# Minibinder swaps against a VOC family protein

The target is a VOC family protein from Gammaproteobacteria.

Target sequence: MANWQQNEQLADITADLPRFSDALQRFTARLGLEIAGLDADHISLRCHQNTTAERWRRGLEQCGTLLSENMINGRPICLFKLAEPVCVAHWRFHIVELPWPGEKRYPHEGWEHIEIVLPGDPATLNARALALLADDGLSQPGIVVKTSSPKGEHERLPNPTLAVTDGSVTVKFHPWSIEQIVASEQADT

Starting binder: NEVEIPLSALGPEARRVMRERGMSLAQVFVAFSEAELRRLVREFSPVIRRYVRRQRREAGLPQ

Here is the predicted structure of the unmutated complex.
């Protein structure tokens, strides 16, 4: 497996990593989020064109293995496990999420978010995530909180999430590791 | 149930209630009256009101 940082198809996301790392660490500092003890299990990209997603897919397939591909709102979302990790702060991300572009346009093409695992009762995920944020961070302008929870459908694992973003980078919290989610999806097939 | 609001709209009381009662943000919007929500959030904006109405509709509650 080749190192993703040496792959020509991925040169732009390689060049983007210092920006994302700096922006993410400044954002977590603004939130008062103590990250040293937190476990994050994957990192995600955003792009604006299908052709960019297709190029990144080709590069990622040369540097790792496809773990899953799901259709969400009419577009693919792929997960890759890389031989060499994407390193941000103390985290070593072996799992990269690649969604094709949808209707929402992100301001930046490249790295956009990380996902932190908060194991425990899914019903309390929102409260547990918010408890990690400093009171001063909650008053800062320009930060949006977003929650998502599957409604009472035939979901295998209840997977509520909470995300906070400054518009440039996003931190997401979820109760299950991405490997647990992928395993539950594959058990259906 | 998707909620998207400014983080600053969440005051210390909303966080306390969520923590003490084990509630998600979406559940807070359906569990409390509008008068109670006006005390729990820092600013009860049209955006917040729209999310409250959406969550109540999805839960089968009166608008």
């Amino acid at each position: 497996m080749a190192n993703w940082q040496q792959n020509e198809q991925l040169a732009d996301i390689t060049a983007d990593l210092p920006r994302f790392s700096d922006a993410l660490q400044r954002f977590t500092a603004r939130l008062g989020l103590e990250i040293a003890g937190l476990d994050a299990d994957h990192i995600s990209l955003r792009c604006h064109q299908n052709t960019t997603a297709e190029r990144w897919r080709r590069g990622l397939e040369q540097c790792g293995t496809l773990l899953s591909e799901n259709m969400i709102n009419g577009r693919p979302i792929c997960l890759f496990k890389l031989a060499e990790p994407v390193c941000v702060a103390h985290w070593r991300f072996h799992i990269v999420e690649l969604p094709w572009p949808g209707e929402k346009r992100y301001p930046h093409e490249g790295w956009e978010h990380i996902e932190i695992v908060l194991p425990g009762d899914p019903a309390t995920l929102n409260a547990r995530a918010l408890a990690l944020l400093a009171d001063d961070g909650l008053s800062q302008p320009g930060i949006v909180v977003k929650t998502s929870s599957p409604k009472g459908e035939h979901e295998r694992l209840p997977n509520p999430t909470l995300a906070v973003t400054d518009g440039s980078v996003t931190v997401k919290f979820h109760p299950w590791s991405i490997e647990q989610i992928v395993a539950s999806e594959q058990a259906d097939t | 149930n998707e909620v998207e609001i400014p983080l600053s709209a969440l005051g210390p009381e909303a966080r306390r209630v969520m923590r003490e009662r084990g509630m998600s943000l979406a559940q807070v919007f359906v569990a409390f009256s509008e008068a109670e929500l006006r005390r729990l959030v820092r600013e009860f904006s049209p955006v917040i009101r729209r999310y409250v109405r959406r969550q109540r509709r999805e839960a089968g509650l009166p608008q």

None of these binders has been made or tested, so all structures and binding effects are predictions.

## The first helix and the N-terminus

The first candidate combines Arg15Met and Glu58Pro. Arg15, in the binder's first helix, forms a salt bridge with target Asp135 and rests against Leu138, while Glu58, in the fourth helix, has no lasting target contact. The candidate ranks far lower than the start. No reliable bound arrangement emerges, and either the lost charge or a helix-breaking proline could be responsible.

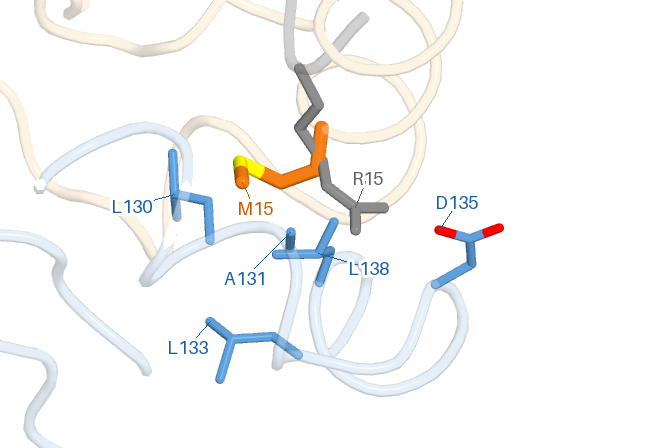
Arg15Met overlaid on the earlier pose, with the old side chain gray, the new one orange, and target residues including Leu130, Asp135 and Leu138 blue. Only one of the repeated predictions is pictured each time, with dashes for its possible hydrogen bonds; the description keeps to bonds found in a majority of the models.

Arg15Met is next tried alone, replacing the partner of target Asp135 with a neutral side chain. Predicted binding is far weaker than the start's. The binder again has no dependable placement, so this swap suffices for the loss, probably because methionine cannot form the salt bridge.

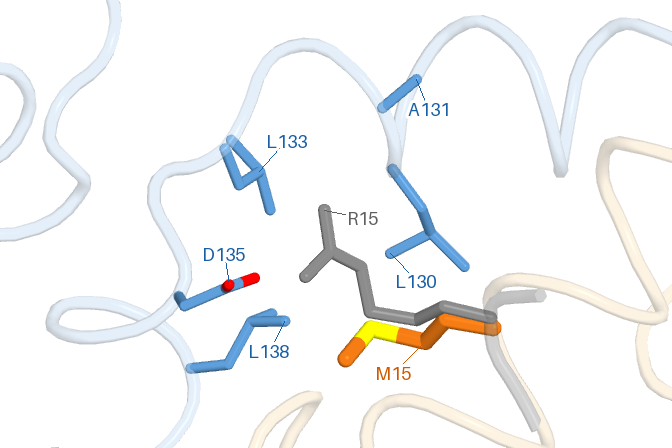
Arg15Met overlaid on the earlier pose, near target Leu130, Asp135 and Leu138.

Asn1Met changes the start of the binder's strand, whose backbone hydrogen-bonds to that of target Ser149. With it comes Ala31Leu, at a second-helix position without steady target contact. This candidate scores far below the start. Its binding mode is uncertain; a larger hydrophobic group may disturb either the strand's end or the helix packing.

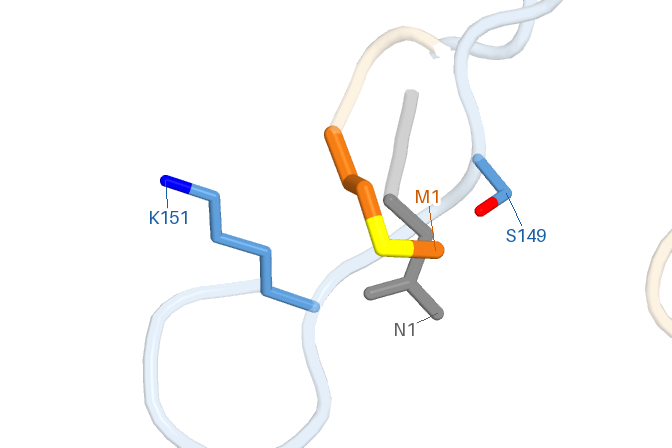
Asn1Met beside target Ser149 and Lys151.

## The strand and the loop that follows it

Asn1Ser, again opposite target Ser149, is paired with Ser8Arg. In the binder's loop, Ser8 makes a backbone hydrogen bond with target Leu138 and lies against Ser139. Predicted affinity rises sharply, and this becomes the running best. Ser1 only grazes target Thr147, Ser148 and Ser149, while Arg8 lies against Ser139 and Pro141. Arginine's longer reach may help, but both positions lose their backbone bonds, and the contacts do not readily explain so large a gain.

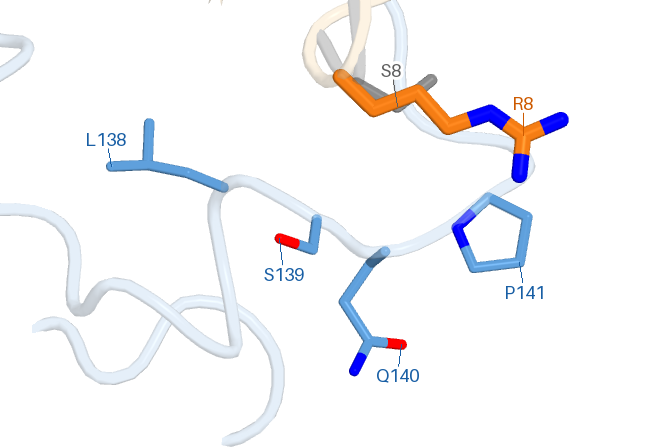
Ser8Arg with target Leu138, Ser139, Gln140 and Pro141.

On this background come Glu2His and Ser24Leu. The strand's Glu2 forms a salt bridge with target Lys146 and touches Ser148, while Ser24, in a later loop, brushes target Ala123 and Asn126. The result is a much poorer predicted binder than the running best. It has no convincing pose, perhaps because the charge pair is gone or because leucine suits the loop badly.

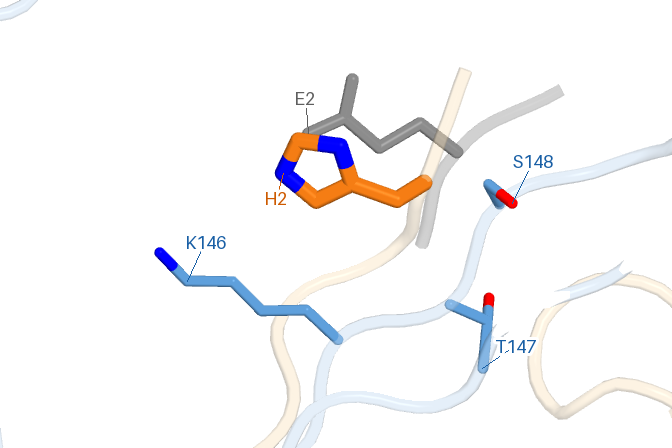
Glu2His next to target Lys146, Thr147 and Ser148.

Leu7Ala shortens a binder loop residue that nestles among target Leu133, Leu138, Ile143, Val145 and Val164 and shares a backbone hydrogen bond with Ile143. The candidate ranks higher and becomes the running best. Ala7 keeps that bond and still touches Leu138 and Ile143. Binder Arg8 regains the backbone bond to target Leu138, Leu10 meets target Val145, and Pro12 meets target Asp135. In exchange, the binder loses Glu2's salt bridge, Ile5's packing against target Val145 and Arg8's contact with target Pro141. The smaller side chain plausibly lets the loop settle differently, outweighing the lost hydrophobic contacts.

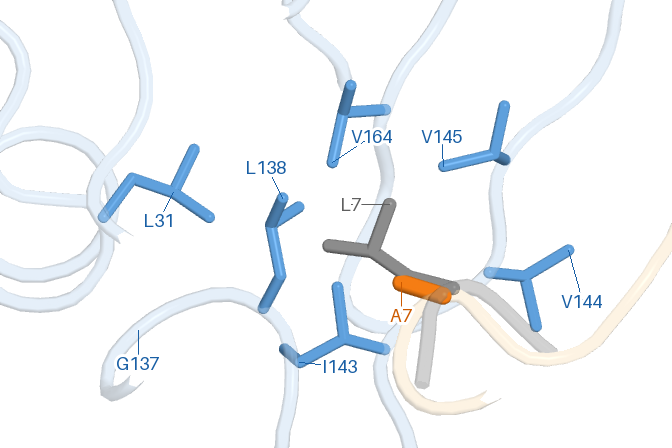
Leu7Ala among target Leu138, Ile143, Val145 and Val164.

The next candidate carries Pro6Val and Gly22Ser. Pro6, in the strand, lightly touches target Ile143 and Val144, and loop residue Gly22 skims target Ala123 and Thr124. Predicted affinity falls steeply from the running best. The complex is too uncertain to read. Since both old contacts are slight, backbone shape is a likelier cause: proline restricts the chain, and glycine permits unusual turns.

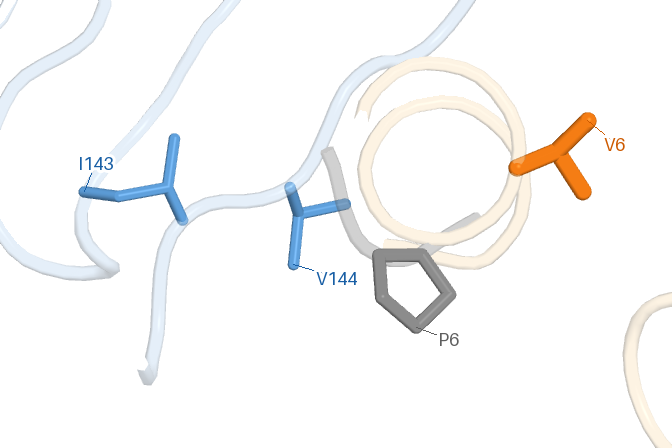
Pro6Val overlaid on the earlier pose, beside target Ile143 and Val144.

Val3Ile enlarges a strand residue whose backbone pairs with target Thr147, and Glu43Asp shortens a loop residue with no regular target contact. Predicted binding is stronger, so both swaps join the running best. Ile3 keeps the backbone bond, Asp43 still has no steady partner, and binder Ala7 adds a contact with target Val144. Isoleucine, like valine, favors strands, but these small changes do not show which swap helps.

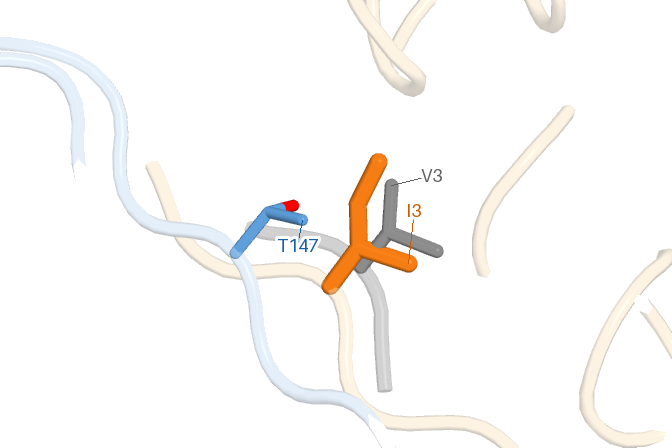
Val3Ile opposite target Thr147.

Ser1Gly and Ala7Val are tried together. In the running best, Ser1 has a backbone bond to target Ser149, and Ala7 sits against target Leu138, Ile143 and Val144. The pair scores far below that design. No clear docking position is found. Glycine may loosen the strand's end, or valine, which branches right beside the backbone, may crowd the loop.

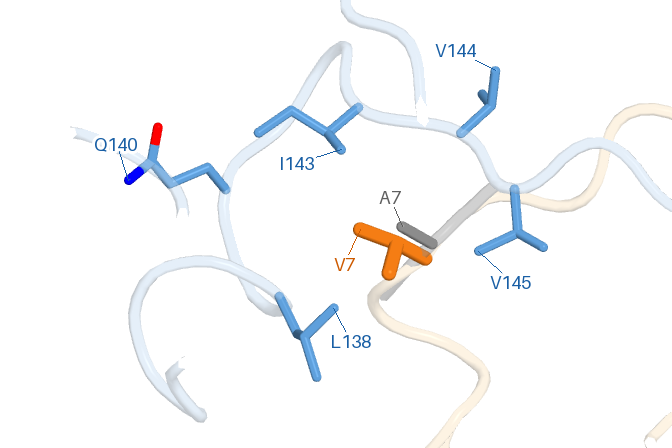
Ala7Val near target Leu138, Ile143, Val144 and Val145.

Glu4Leu replaces a strand residue lying across target Val144 and Lys146, while Gln27Glu alters a second-helix residue that just reaches target Ala123. The candidate ranks about level with the running best and is not carried forward. Leu4 touches the same neighbors, Glu27 has no steady contact, and binder Glu2 gains packing against target Lys146. Position 4 apparently does not need a negative charge.

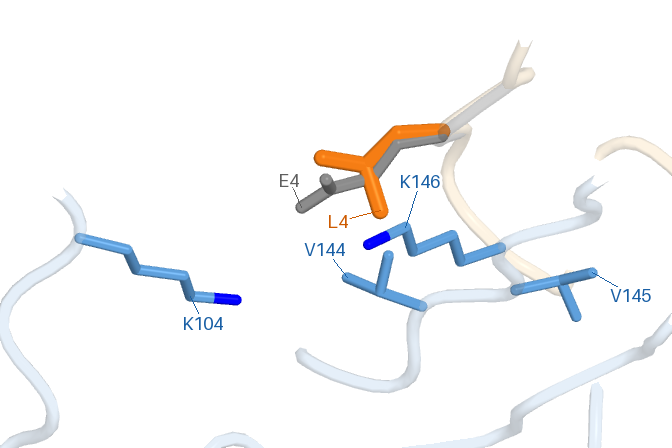
Glu4Leu with target Lys104, Val144, Val145 and Lys146.

## The helical contacts alongside the strand

Arg15Ile and Met18Ala both alter the first helix. Arg15 bridges to target Asp135 and leans on Leu130 and Leu138, and Met18 covers target Asn126 and Leu130. This is a far poorer predicted binder than the running best. Both new side chains make only glancing contact. Binder Arg19 picks up target Leu130, including a hydrogen bond to its backbone, while binder Leu10 loses its hold there. The shorter residues probably cannot replace the charge pair and hydrophobic cover, although Met18Ala's share is unknown.

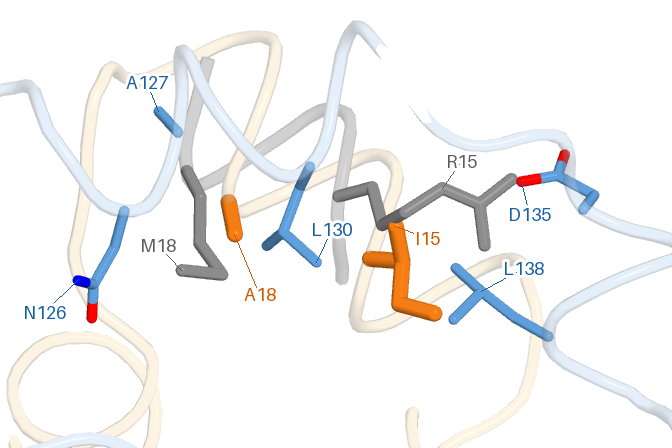
Arg15Ile and Met18Ala facing target Asn126, Ala127, Leu130, Asp135 and Leu138.

Glu2Tyr is combined with Leu25Gly. Glu2 now rests on target Ser148. Leu25, in the second helix, hydrogen-bonds through its backbone to target Asn126 and presses against Thr147. Predicted binding is much weaker than for the running best. The binder cannot be placed with confidence. Glycine removes a packing side chain and tends to destabilize helices, though the bulky tyrosine may also contribute.

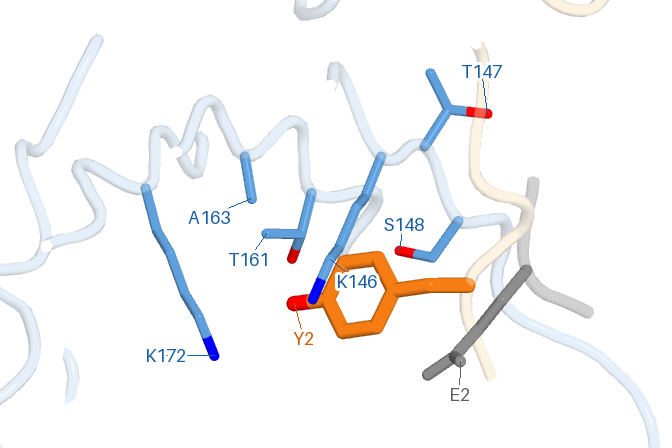
Glu2Tyr near target Lys146, Thr147, Ser148 and Lys172.

Pro6Ser and Ser24Gly change the binder proline that brushes target Ile143 and Val144 and the binder serine now lying against target Asn126. The candidate ranks far lower than the running best. It yields no trustworthy pose, possibly because both swaps add flexibility. Both replacements of Pro6 accompany large losses, but neither is tested alone.

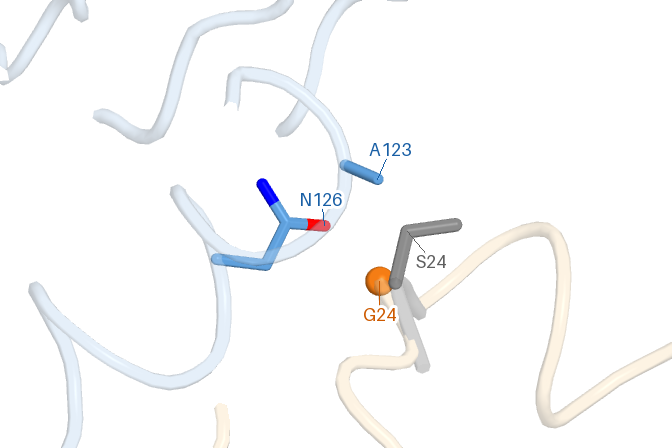
Ser24Gly overlaid on the earlier pose, by target Ala123 and Asn126.

Glu2Ser trims the strand residue on target Ser148, and Gly22Arg adds a long side chain where the loop skims target Ala123 and Thr124. Predicted affinity is essentially unchanged, and the running best stays. Arg22 forms a salt bridge with target Asp121 and packs against Thr124, while Ser2 only grazes target Lys146, Thr147 and Ser148. A gain and a loss may cancel. Glycine seems dispensable at position 22, which shifts suspicion for the earlier Pro6Val and Gly22Ser result toward the proline swap.

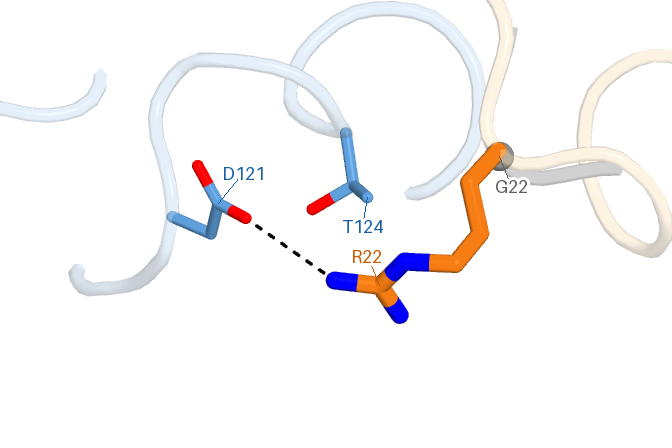
Gly22Arg with target Asp121 and Thr124.

Ile5Leu and Leu25Met exchange hydrophobic residues for similar ones. Ile5 pairs its backbone with target Val145, and Leu25 contacts target Asn126 and Thr147. The candidate scores below the running best. Those contacts all persist, so they do not explain the drop. Leucine's weaker preference for strands or methionine's flexibility might.

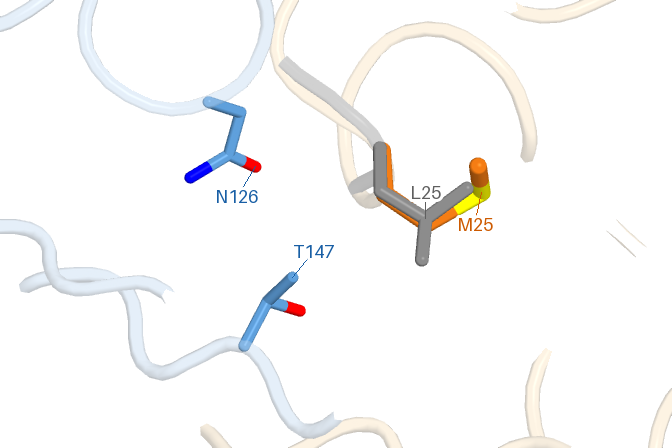
Leu25Met beside target Asn126 and Thr147.

## The loop against target Ile143

Ala7Ile, a single swap, enlarges the residue that touches target Leu138, Ile143 and Val144 and bonds to the Ile143 backbone. Predicted affinity falls far below that of the running best. No well-defined complex results. Size alone is an unlikely cause, since the equally large leucine is accommodated in earlier designs. Isoleucine and valine both branch at the beta carbon, which may crowd the backbone pairing here.

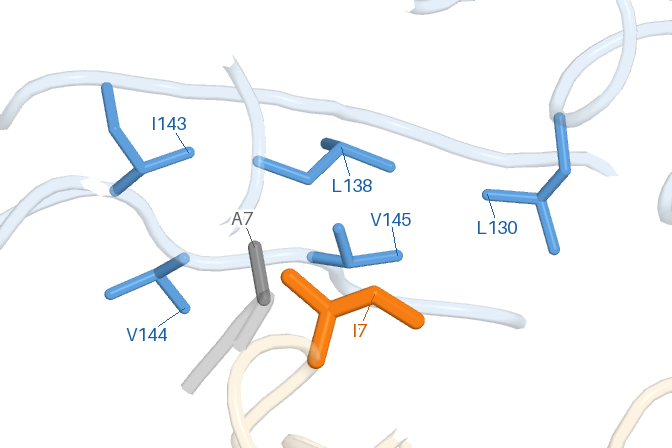
Ala7Ile among target Leu130, Leu138, Ile143, Val144 and Val145.

## The whole interface

The best design overall carries Asn1Ser, Val3Ile, Leu7Ala, Ser8Arg and Glu43Asp. It ranks far higher than the start, and its interface is modelled with confidence.

Final binder: SEIEIPARALGPEARRVMRERGMSLAQVFVAFSEAELRRLVRDFSPVIRRYVRRQRREAGLPQ

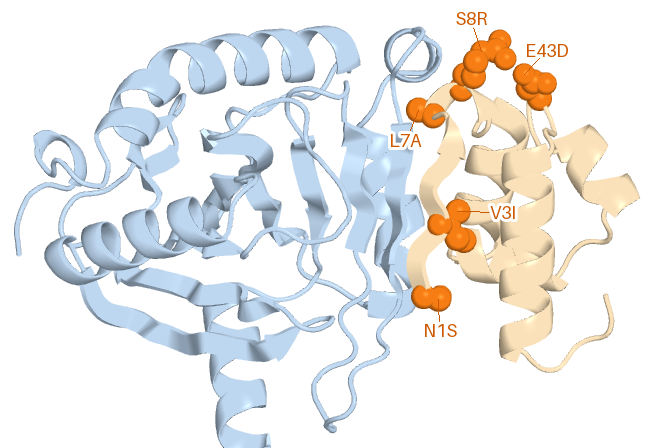
The final complex, with the target pale blue, the binder pale orange, and side chains that differ from the start as orange spheres.

The predictions favor a binder strand whose positions 1, 3 and 5 pair backbone to backbone with target Ser149, Thr147 and Val145. The best design has serine at 1 and strand-friendly isoleucines at 3 and 5, while position 4 appears to accept glutamate or leucine. In the loop, small alanine is preferred at 7, against target Leu138 and Ile143. Arginine at 8 is favored too, though its effect cannot be separated from that of serine at 1.

Beyond the loop, the predictions favor a long, positive arginine at 15 for target Asp135, which binder Arg42 also bridges in the final model. Hydrophobic Leu10 and Met18 cover target Leu130, and Ser24 and Leu25 meet target Asn126.

The clearest things to avoid are a neutral replacement for Arg15 and a beta-branched residue at 7. Paired swaps also argue, less firmly, against replacing Pro6, shortening Met18, placing an aromatic ring at 2, or introducing glycine at 1, 24 or 25.